# Designing a minibinder for NusB

The target is the transcription antitermination protein NusB from an Oscillospiraceae bacterium.

Target sequence: MAEKTITRREARELLLGLLFESEFRTDESYIEIYAASAEERLIPDDKYIKNAYYTIFEHKDKIDERIGKSANGWRADRLSKMSRSLLRLGAYEMMFESAIPFNVTINEVIELTKTYDDPKARTFINGVLNSMKSELEAEGVKKEERKK

Starting binder sequence: MSPADRQFDKLEESLKEEGASEEVIEAFRRARKNSDRFLVELIEGLSPERKEEAKKRVVERVEKVKSGASETMFFIQLLDEVGKVL

Backbone model:
């Protein structure tokens, strides 16, 4: 049966596409990229996708700094565009989405990594995101509990 | 028809030759129909040598696509392969 709305997993995949294509569109603002891509690829008007994409680029320095800290000295020129996009998605959810459990984010990003990135990137991305979880927990960040 | 459209025609033919399911072929056709102008412009901006390399990579990647591929998966994978020759 065709879906009438998109799932969060589908929304994450669409967000990844936007993040990844932004790596190639360096002369355009993220606002211009979002508007063009939403029109051209018929990206649903979904609050998660738009909010996440805008938040990532509005707070890009903060997000990239967290990634670098959690990667124990991460350097931009050592990450592929795909790995950087995956880590930005994960960092966004961990830092800004109070309702998404840390382990849900880690699991979903690893599934995307299996599909889109080099197999050896899984260990690296998993390590970075788990370090990020530990750091955020130590800083007092808590996720809302889900009810059964 | 753009030169990128000719590359997409070759990709579709490769899927048919590999025996891809109707579901996979339809997903590819929807991705073509909804292709971002950006991806087309990237391909057109390549030197002739890099354009041929991109074609080869894209054909090889599409031949490996699993049954049930989504339009979004095709976009991301195609962009990834084109990006490797930039």
């Amino acid at each position: 049966m065709a879906e009438k709305t998109i799932t969060r997993r589908e929304a994450r995949e669409l967000l990844l596409g936007l993040l990844f294509e932004s790596e190639f569109r360096t002369d355009e603002s993220y606002i211009e990229i979002y508007a063009a891509s939403a029109e051209e690829r018929l990206i649903p008007d979904d609050k998660y996708i738009k909010n996440a994409y805008y938040t990532i680029f509005e707070h890009k320095d903060k997000i990239d700094e967290r990634i670098g800290k959690s990667a124990n000295g991460w350097r931009a020129d050592r990450l592929s565009k795909m790995s950087r996009s995956l880590l930005r998605l994960g960092a966004y959810e961990m830092m800004f989405e109070s309702a998404i459990p840390f382990n849900v984010t880690i699991n979903e990003v690893i599934e995307l990594t299996k599909t889109y990135d080099d197999p050896k990137a899984r260990t690296f991305i998993n390590g970075v995101l788990n370090s990020m979880k530990s750091e955020l927990e130590a800083e007092g960040v808590k996720k809302e509990e889900r009810k059964k | 028809m753009s030169p990128a459209d000719r590359q997409f025609d070759k990709l579709e033919e490769s899927l048919k030759e590999e025996g891809a399911s109707e579901e996979v072929i339809e997903a590819f056709r929807r991705a073509r129909k909804n292709s971002d102008r950006f991806l087309v412009e990237l391909i057109e901006g390549l030197s002739p040598e890099r354009k041929e390399e991109a074609k080869k990579r894209v054909v090889e990647r599409v031949e490996k696509v699993k049954s049930g591929a989504s339009e979004t998966m095709f976009f991301i994978q195609l962009l990834d392969e084109v990006g490797k020759v930039l």

All structures and changes in binding described here are predictions, not measurements.

## 1. What happens with Phe75Tyr and Asp80Leu?

In the starting binder, which serves as the first reference, Phe75 rests against target Glu21 and Arg41, and Asp80 against target Phe20. Together the changes are predicted to be damaging. The design cannot be placed reliably on the target, so there are no contacts to show which change is responsible.

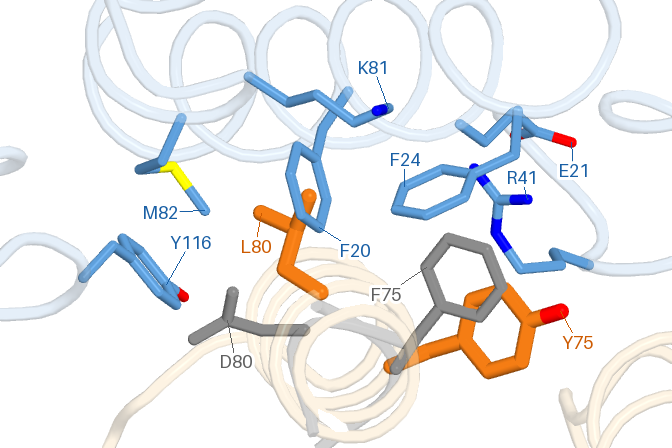
Phe75Tyr and Asp80Leu are overlaid on the reference pose, with old side chains gray, new ones orange and target residues, including Phe20, Glu21 and Arg41, blue. In every panel, a dashed line is a polar contact in that particular model; a bond that most other predictions lack is treated as absent in the text.

## 2. What does Gln77Leu do?

Gln77, in binder helix 5, lies against target Tyr116. Predicted affinity is higher with leucine, and this design becomes the reference. Leu77 meets the same tyrosine, whose ring probably suits a nonpolar neighbor better than an amide. Elsewhere, binder Asn34 gains contact with target Leu42, and binder Arg61 forms a hydrogen bond to the backbone of target Tyr116.

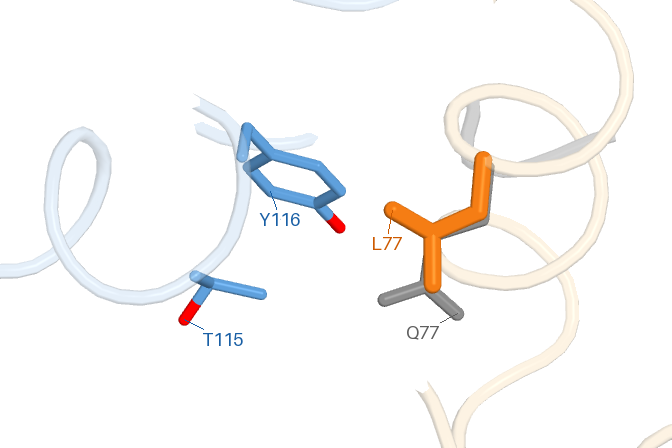
Gln77Leu is shown beside target Thr115 and Tyr116.

## 3. How do Phe38Ile, Arg61Lys, Met73Leu and Leu77Glu fare together?

Binder Phe38 touches target Glu21, Phe24 and Arg25. The other three all meet target Tyr116, with Met73 also reaching target Thr115. The calculation strongly disfavors the combination and finds no dependable binding arrangement. Losing an aromatic ring and putting a charge beside the tyrosine are both plausible causes, but they cannot be separated here.

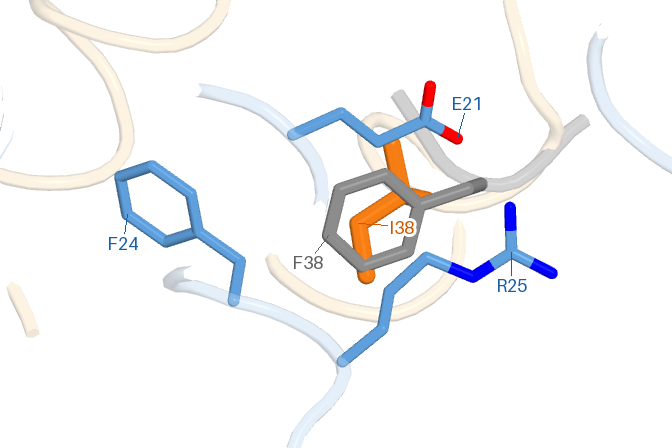
Phe38Ile is shown with target Glu21, Phe24 and Arg25.

## 4. What comes of pairing Phe38Trp with Asp80Leu?

Phe38, in binder helix 3, sits against target Glu21, Phe24 and Arg25, while Asp80 touches target Phe20. Predicted affinity is lower for this pair. Both new residues keep those partners, Leu80 adds target Met82, and binder Arg61 gains a hydrogen bond to the backbone of target Thr115. However, binder Asp36 loses its salt bridge to target Arg41, and binder Ile76 loses target Leu16. The new side chains may shift how the binder sits.

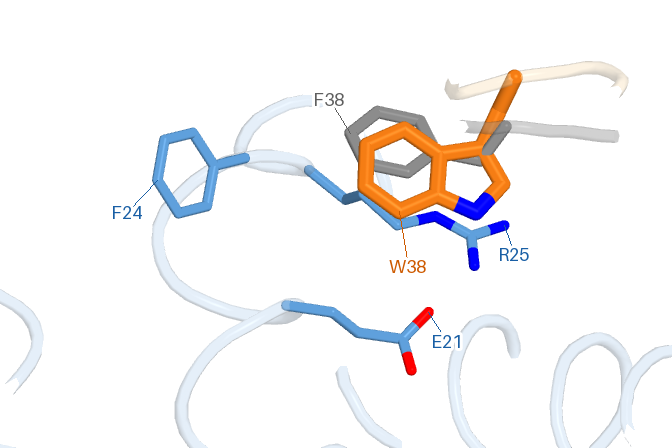
Phe38Trp appears beside target Glu21, Phe24 and Arg25.

## 5. What is the effect of Arg61Ile?

From binder helix 4, Arg61 donates a hydrogen bond to the backbone of target Tyr116. This single change is predicted to be severely damaging, and no convincing complex emerges. Isoleucine is shorter and its side chain cannot form hydrogen bonds, which suggests that arginine's reach and polar tip help hold the binder in place.

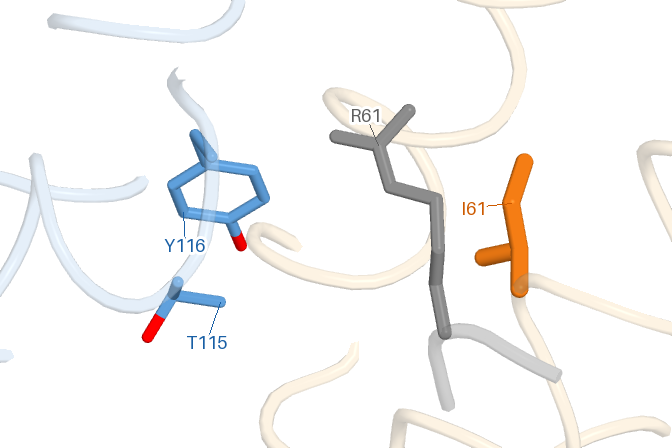
Arg61Ile is overlaid on the reference pose near target Thr115 and Tyr116.

## 6. What about Phe38Tyr with Ile76Leu?

Binder Phe38 contacts target Glu21, Phe24 and Arg25, and Ile76 fits against target Leu16, Gly17 and Tyr116. Predicted affinity is much lower, and the binder's position becomes uncertain. Both changes are chemically modest, an added hydroxyl and a moved branch, so at least one site may be very sensitive to shape.

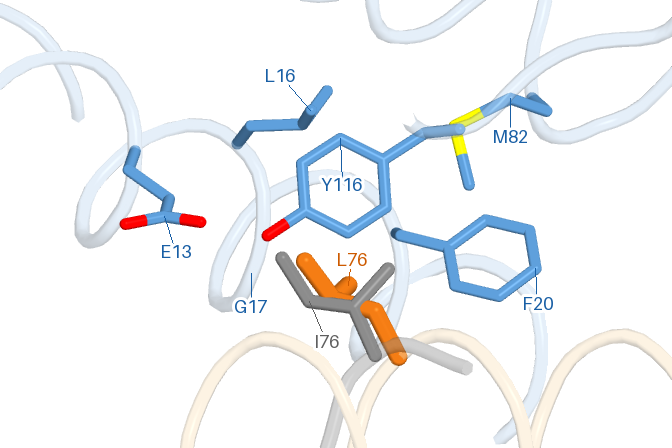
Ile76Leu is shown among target residues including Leu16, Gly17 and Tyr116.

## 7. What follows from Asp36Asn, Met73Gln, Phe75Tyr and Leu78Val?

Asp36, in a binder loop, forms a salt bridge with target Arg41 but lies near the like charges of target Glu21 and Glu40. Met73 touches target Thr115 and Tyr116, Phe75 touches target Glu21 and Arg41, and Leu78 has no lasting contact. The set is predicted to be advantageous and becomes the reference.

Asn36 hydrogen-bonds to target Glu21 and Ser37 and rests against Glu40 and Arg41. Tyr75 also hydrogen-bonds to target Glu21, Gln73 keeps methionine's partners, and Val78 stays out of contact. Binder Ser70 gains a hydrogen bond to target Glu13. Less repulsion and new hydrogen bonds probably help, though no change can be credited alone. Phe75Tyr was also in the disfavored design 1, so the accompanying changes matter.

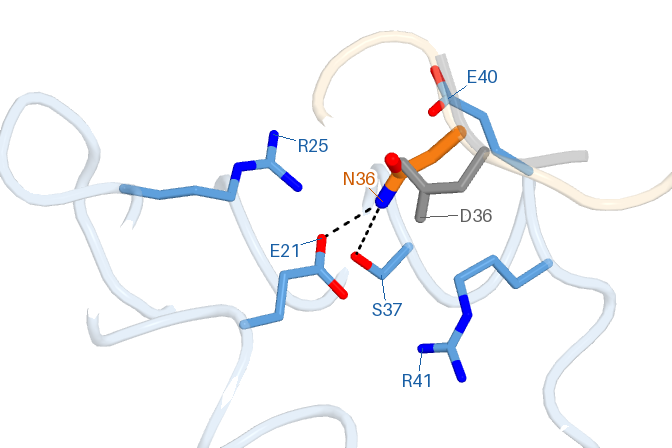
Asp36Asn is shown with target Glu21, Arg25, Ser37, Glu40 and Arg41.

## 8. How does the binder respond to Ala31Phe and Thr72Asn?

Ala31, in binder helix 2, has no regular target partner, while Thr72, in helix 5, touches target Glu13 and Leu14. The calculation favors the pair, and both are carried forward. Asn72 keeps target Leu14 and hydrogen-bonds to target Arg41 and the Glu13 backbone. Binder Tyr75 now also presses against target Glu21, though the hydrogen bonds to target Ser37 and from binder Ser70 are lost. An amide that both donates and accepts may explain the gain, but Phe31, still out of contact, could contribute indirectly.

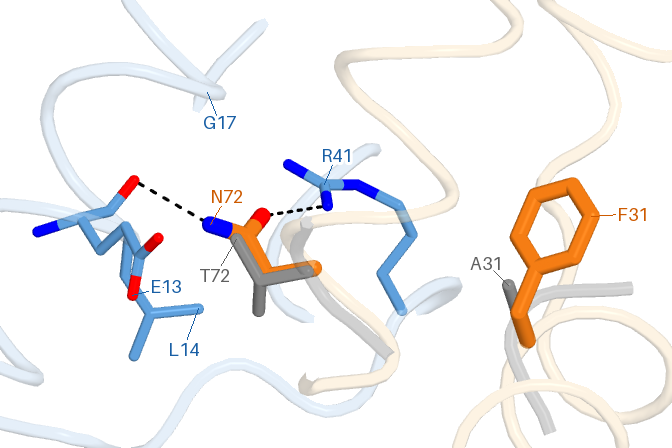
Thr72Asn and Ala31Phe are shown with target Glu13, Leu14, Gly17 and Arg41.

## 9. What does Leu77Lys do?

Binder Leu77 rests on target Tyr116. Lysine is strongly disfavored by the calculation, leaving no trustworthy model of the complex. A charged group probably suits this spot poorly, consistent with leucine outperforming glutamine and with the glutamate in design 3.

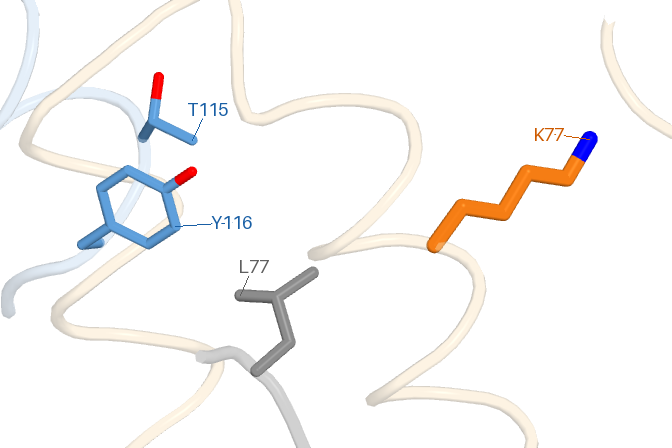
Leu77Lys is overlaid on the reference pose beside target Thr115 and Tyr116.

## 10. What happens with Glu18Ala, Phe28Tyr, Asn36Asp and Glu71Ala?

Binder Glu18 and Phe28 make no consistent target contact, and Glu71 only grazes target Arg41. Asn36 hydrogen-bonds to target Glu21 and touches Glu40 and Arg41. The combination has much lower predicted affinity.

Asp36 regains the salt bridge to target Arg41, but loses the hydrogen bond and puts negative charge near target Glu40. The other three new residues do not engage the target. Binder Phe38 loses target Glu21, while binder Asn34 and Gln73 pick up target Arg41 and Glu13, respectively. Renewed repulsion is a likely contributor, though it is not tested alone.

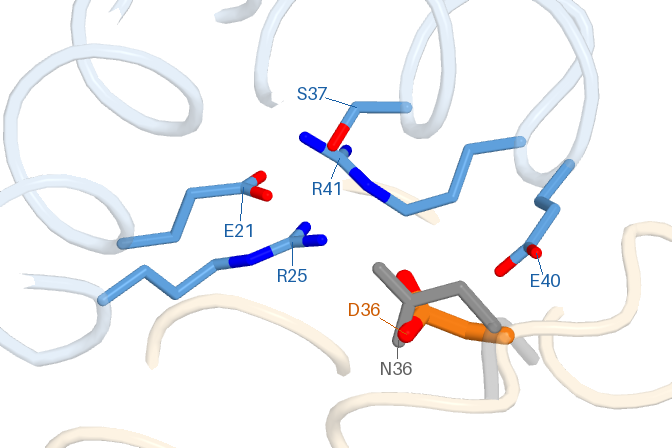
Asn36Asp appears with target Glu21, Arg25, Ser37, Glu40 and Arg41.

## 11. How do Asn34Glu, Phe38Asp, Ile76Leu and Leu86Met fare?

Binder Asn34 brushes target Glu40, Arg41 and Leu42. Phe38 meets target Glu21, Phe24 and Arg25, Ile76 meets target Leu16, Gly17 and Tyr116, and Leu86 touches target Phe24. These changes are predicted to be highly damaging, and the binder finds no reliable position. Adding acids near the target's glutamates while removing a ring could be costly, but individual effects are unresolved.

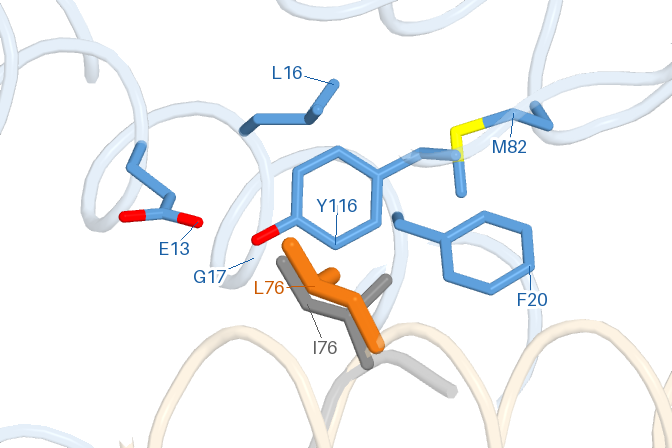
Ile76Leu is shown near target Leu16, Gly17, Phe20 and Tyr116.

## 12. What is the effect of Glu71Lys?

Glu71, in binder helix 5, makes only glancing contact with target Arg41. Reversing its charge lowers predicted affinity. Lys71 has no stable target partner, and the other contacts persist. The cause may be electrostatic, since attraction to the arginine, or repulsion from it, does not require close contact.

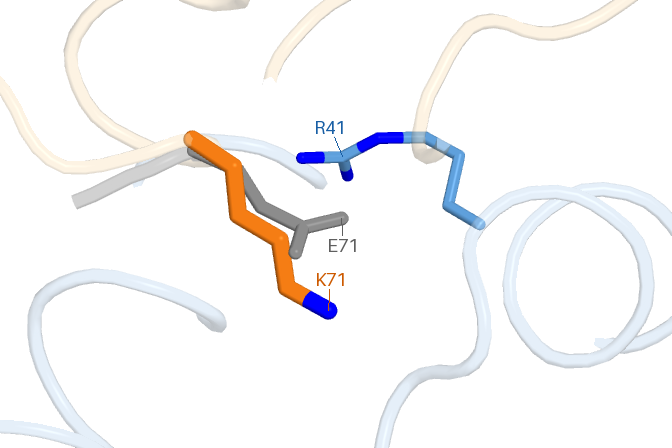
Glu71Lys is shown with target Arg41.

## 13. What comes of Arg37Ile with Ser70Ala?

The backbone of binder Arg37 hydrogen-bonds to target Glu40, and the loop residue Ser70 skims target Glu13. The calculation strongly disfavors this design. Neither new residue holds a target contact, and binder Asn36 loses target Arg41. Isoleucine might disturb the local backbone or remove helpful positive charge near the glutamate, although Ser70Ala may share the responsibility.

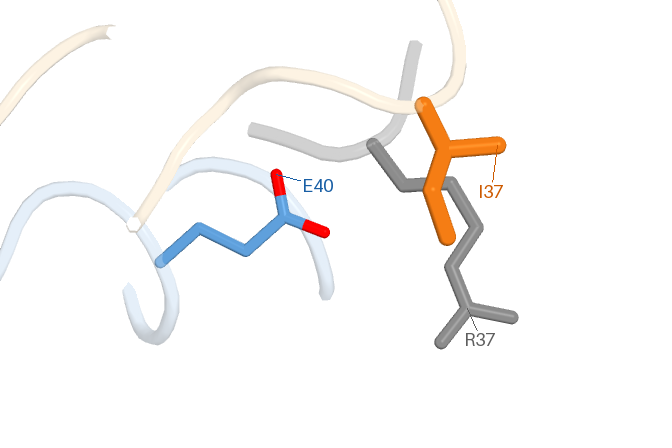
Arg37Ile is shown beside target Glu40.

## 14. What does Ser35Val do?

Ser35 sits in a binder loop without sustained target contact. Valine is predicted to be advantageous, and this design becomes the reference. Val35 does not engage the target either, but its neighbor Asn34 now settles against target Arg41 and Leu42. The branched side chain may restrict the loop to a shape that fits better.

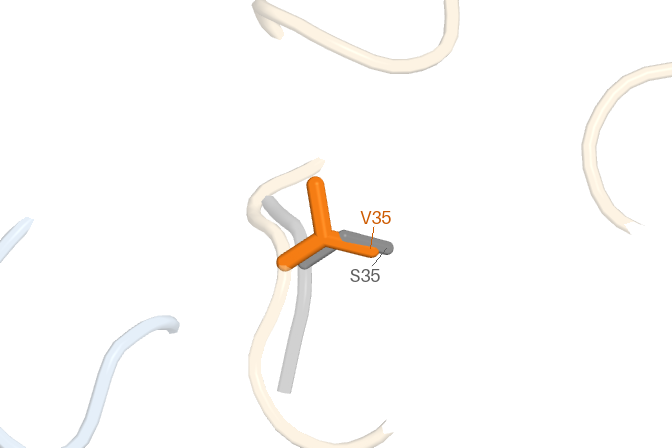
Ser35Val is shown with no target residue close enough to draw.

## 15. How does the binder respond to Leu79Val?

Leu79, in binder helix 5, spans target Phe20, Glu21 and Phe24. With valine, predicted affinity is lower. Val79 still touches both rings but no longer reaches target Glu21, and binder Asn36 loses its hydrogen bond to that glutamate. Valine seems too short to fill the site.

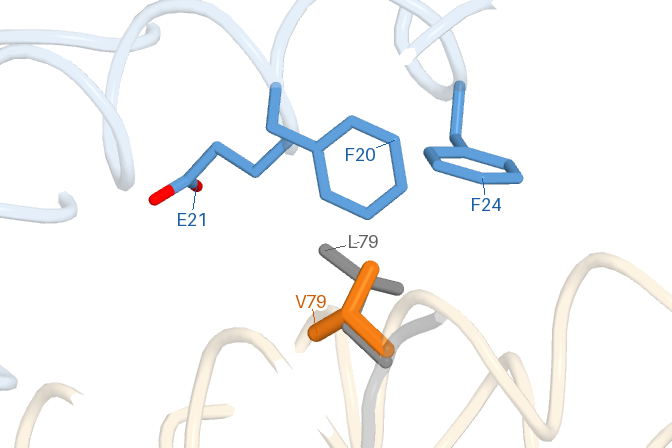
Leu79Val appears with target Phe20, Glu21 and Phe24.

## 16. What about Ser14Leu?

Ser14, in binder helix 1, has no persistent contact with the target. Leucine is predicted to be tolerated, with binding about the same, and the reference is kept. Leu14 also finds no target partner, which probably explains the lack of effect.

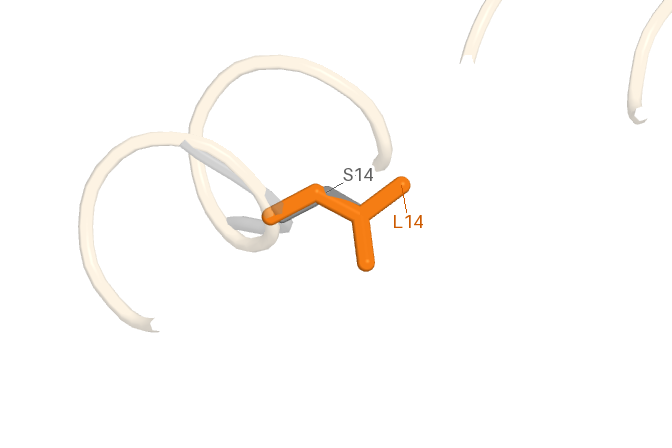
Ser14Leu is shown without any target residue in drawing range.

## 17. What happens with Asn34Leu?

Asn34, in binder helix 2, lies against target Arg41 and Leu42. Predicted affinity is essentially unchanged, and the change is not carried forward. Leu34 keeps both partners, suggesting that this contact does not need an amide. The backbone hydrogen bond from binder Arg37 to target Glu40 disappears without an evident net cost.

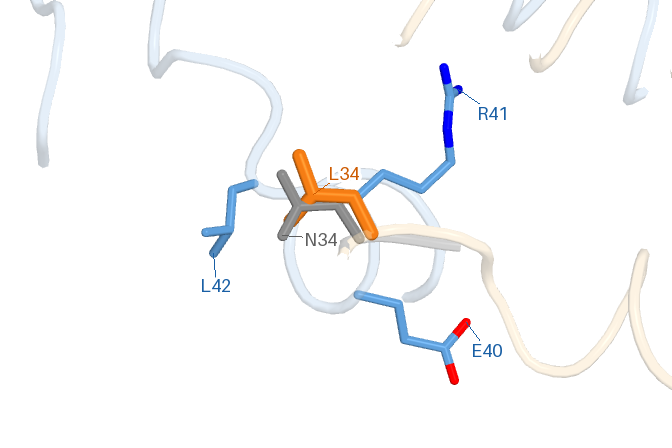
Asn34Leu is shown with target Glu40, Arg41 and Leu42.

## Which design comes out best?

Design 14 is the best overall, with much higher predicted affinity than the starting binder and a confidently modelled interface. It carries Ala31Phe, Ser35Val, Asp36Asn, Thr72Asn, Met73Gln, Phe75Tyr, Gln77Leu and Leu78Val.

Final binder sequence: MSPADRQFDKLEESLKEEGASEEVIEAFRRFRKNVNRFLVELIEGLSPERKEEAKKRVVERVEKVKSGASENQFYILVLDEVGKVL

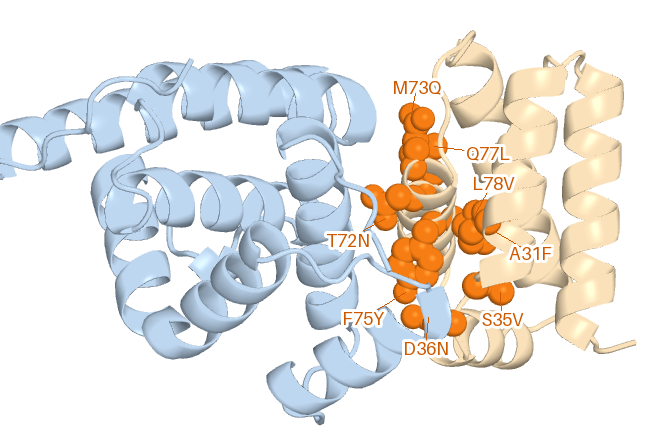
The final complex has the target in pale blue and the binder in pale orange, with side chains that differ from the start as orange spheres.

## What does this target want from a binder?

The predictions favor well-fitted nonpolar side chains over target Phe20, Phe24 and Tyr116. Single changes support leucine at binder positions 77 and 79. Binder Phe38, Ile76 and Leu86 extend this surface, and every design that replaces any of them is disfavored, though always with other changes present.

Around target Glu21, Glu40 and Arg41, the favored designs offer neutral hydrogen-bonding groups: binder Asn36, Asn72 and Tyr75, each introduced in combination. The predictions also favor binder Arg61 reaching the backbone of target Tyr116, and binder Val35, which appears to help indirectly.

In the binder, they argue against charge at 77, a shorter side chain at 79, isoleucine at 61 and lysine at 71. With less certainty, because the changes come in groups, they also discourage acids at 36 and 38, leucine at 80, and replacing Arg37 and Ser70 together.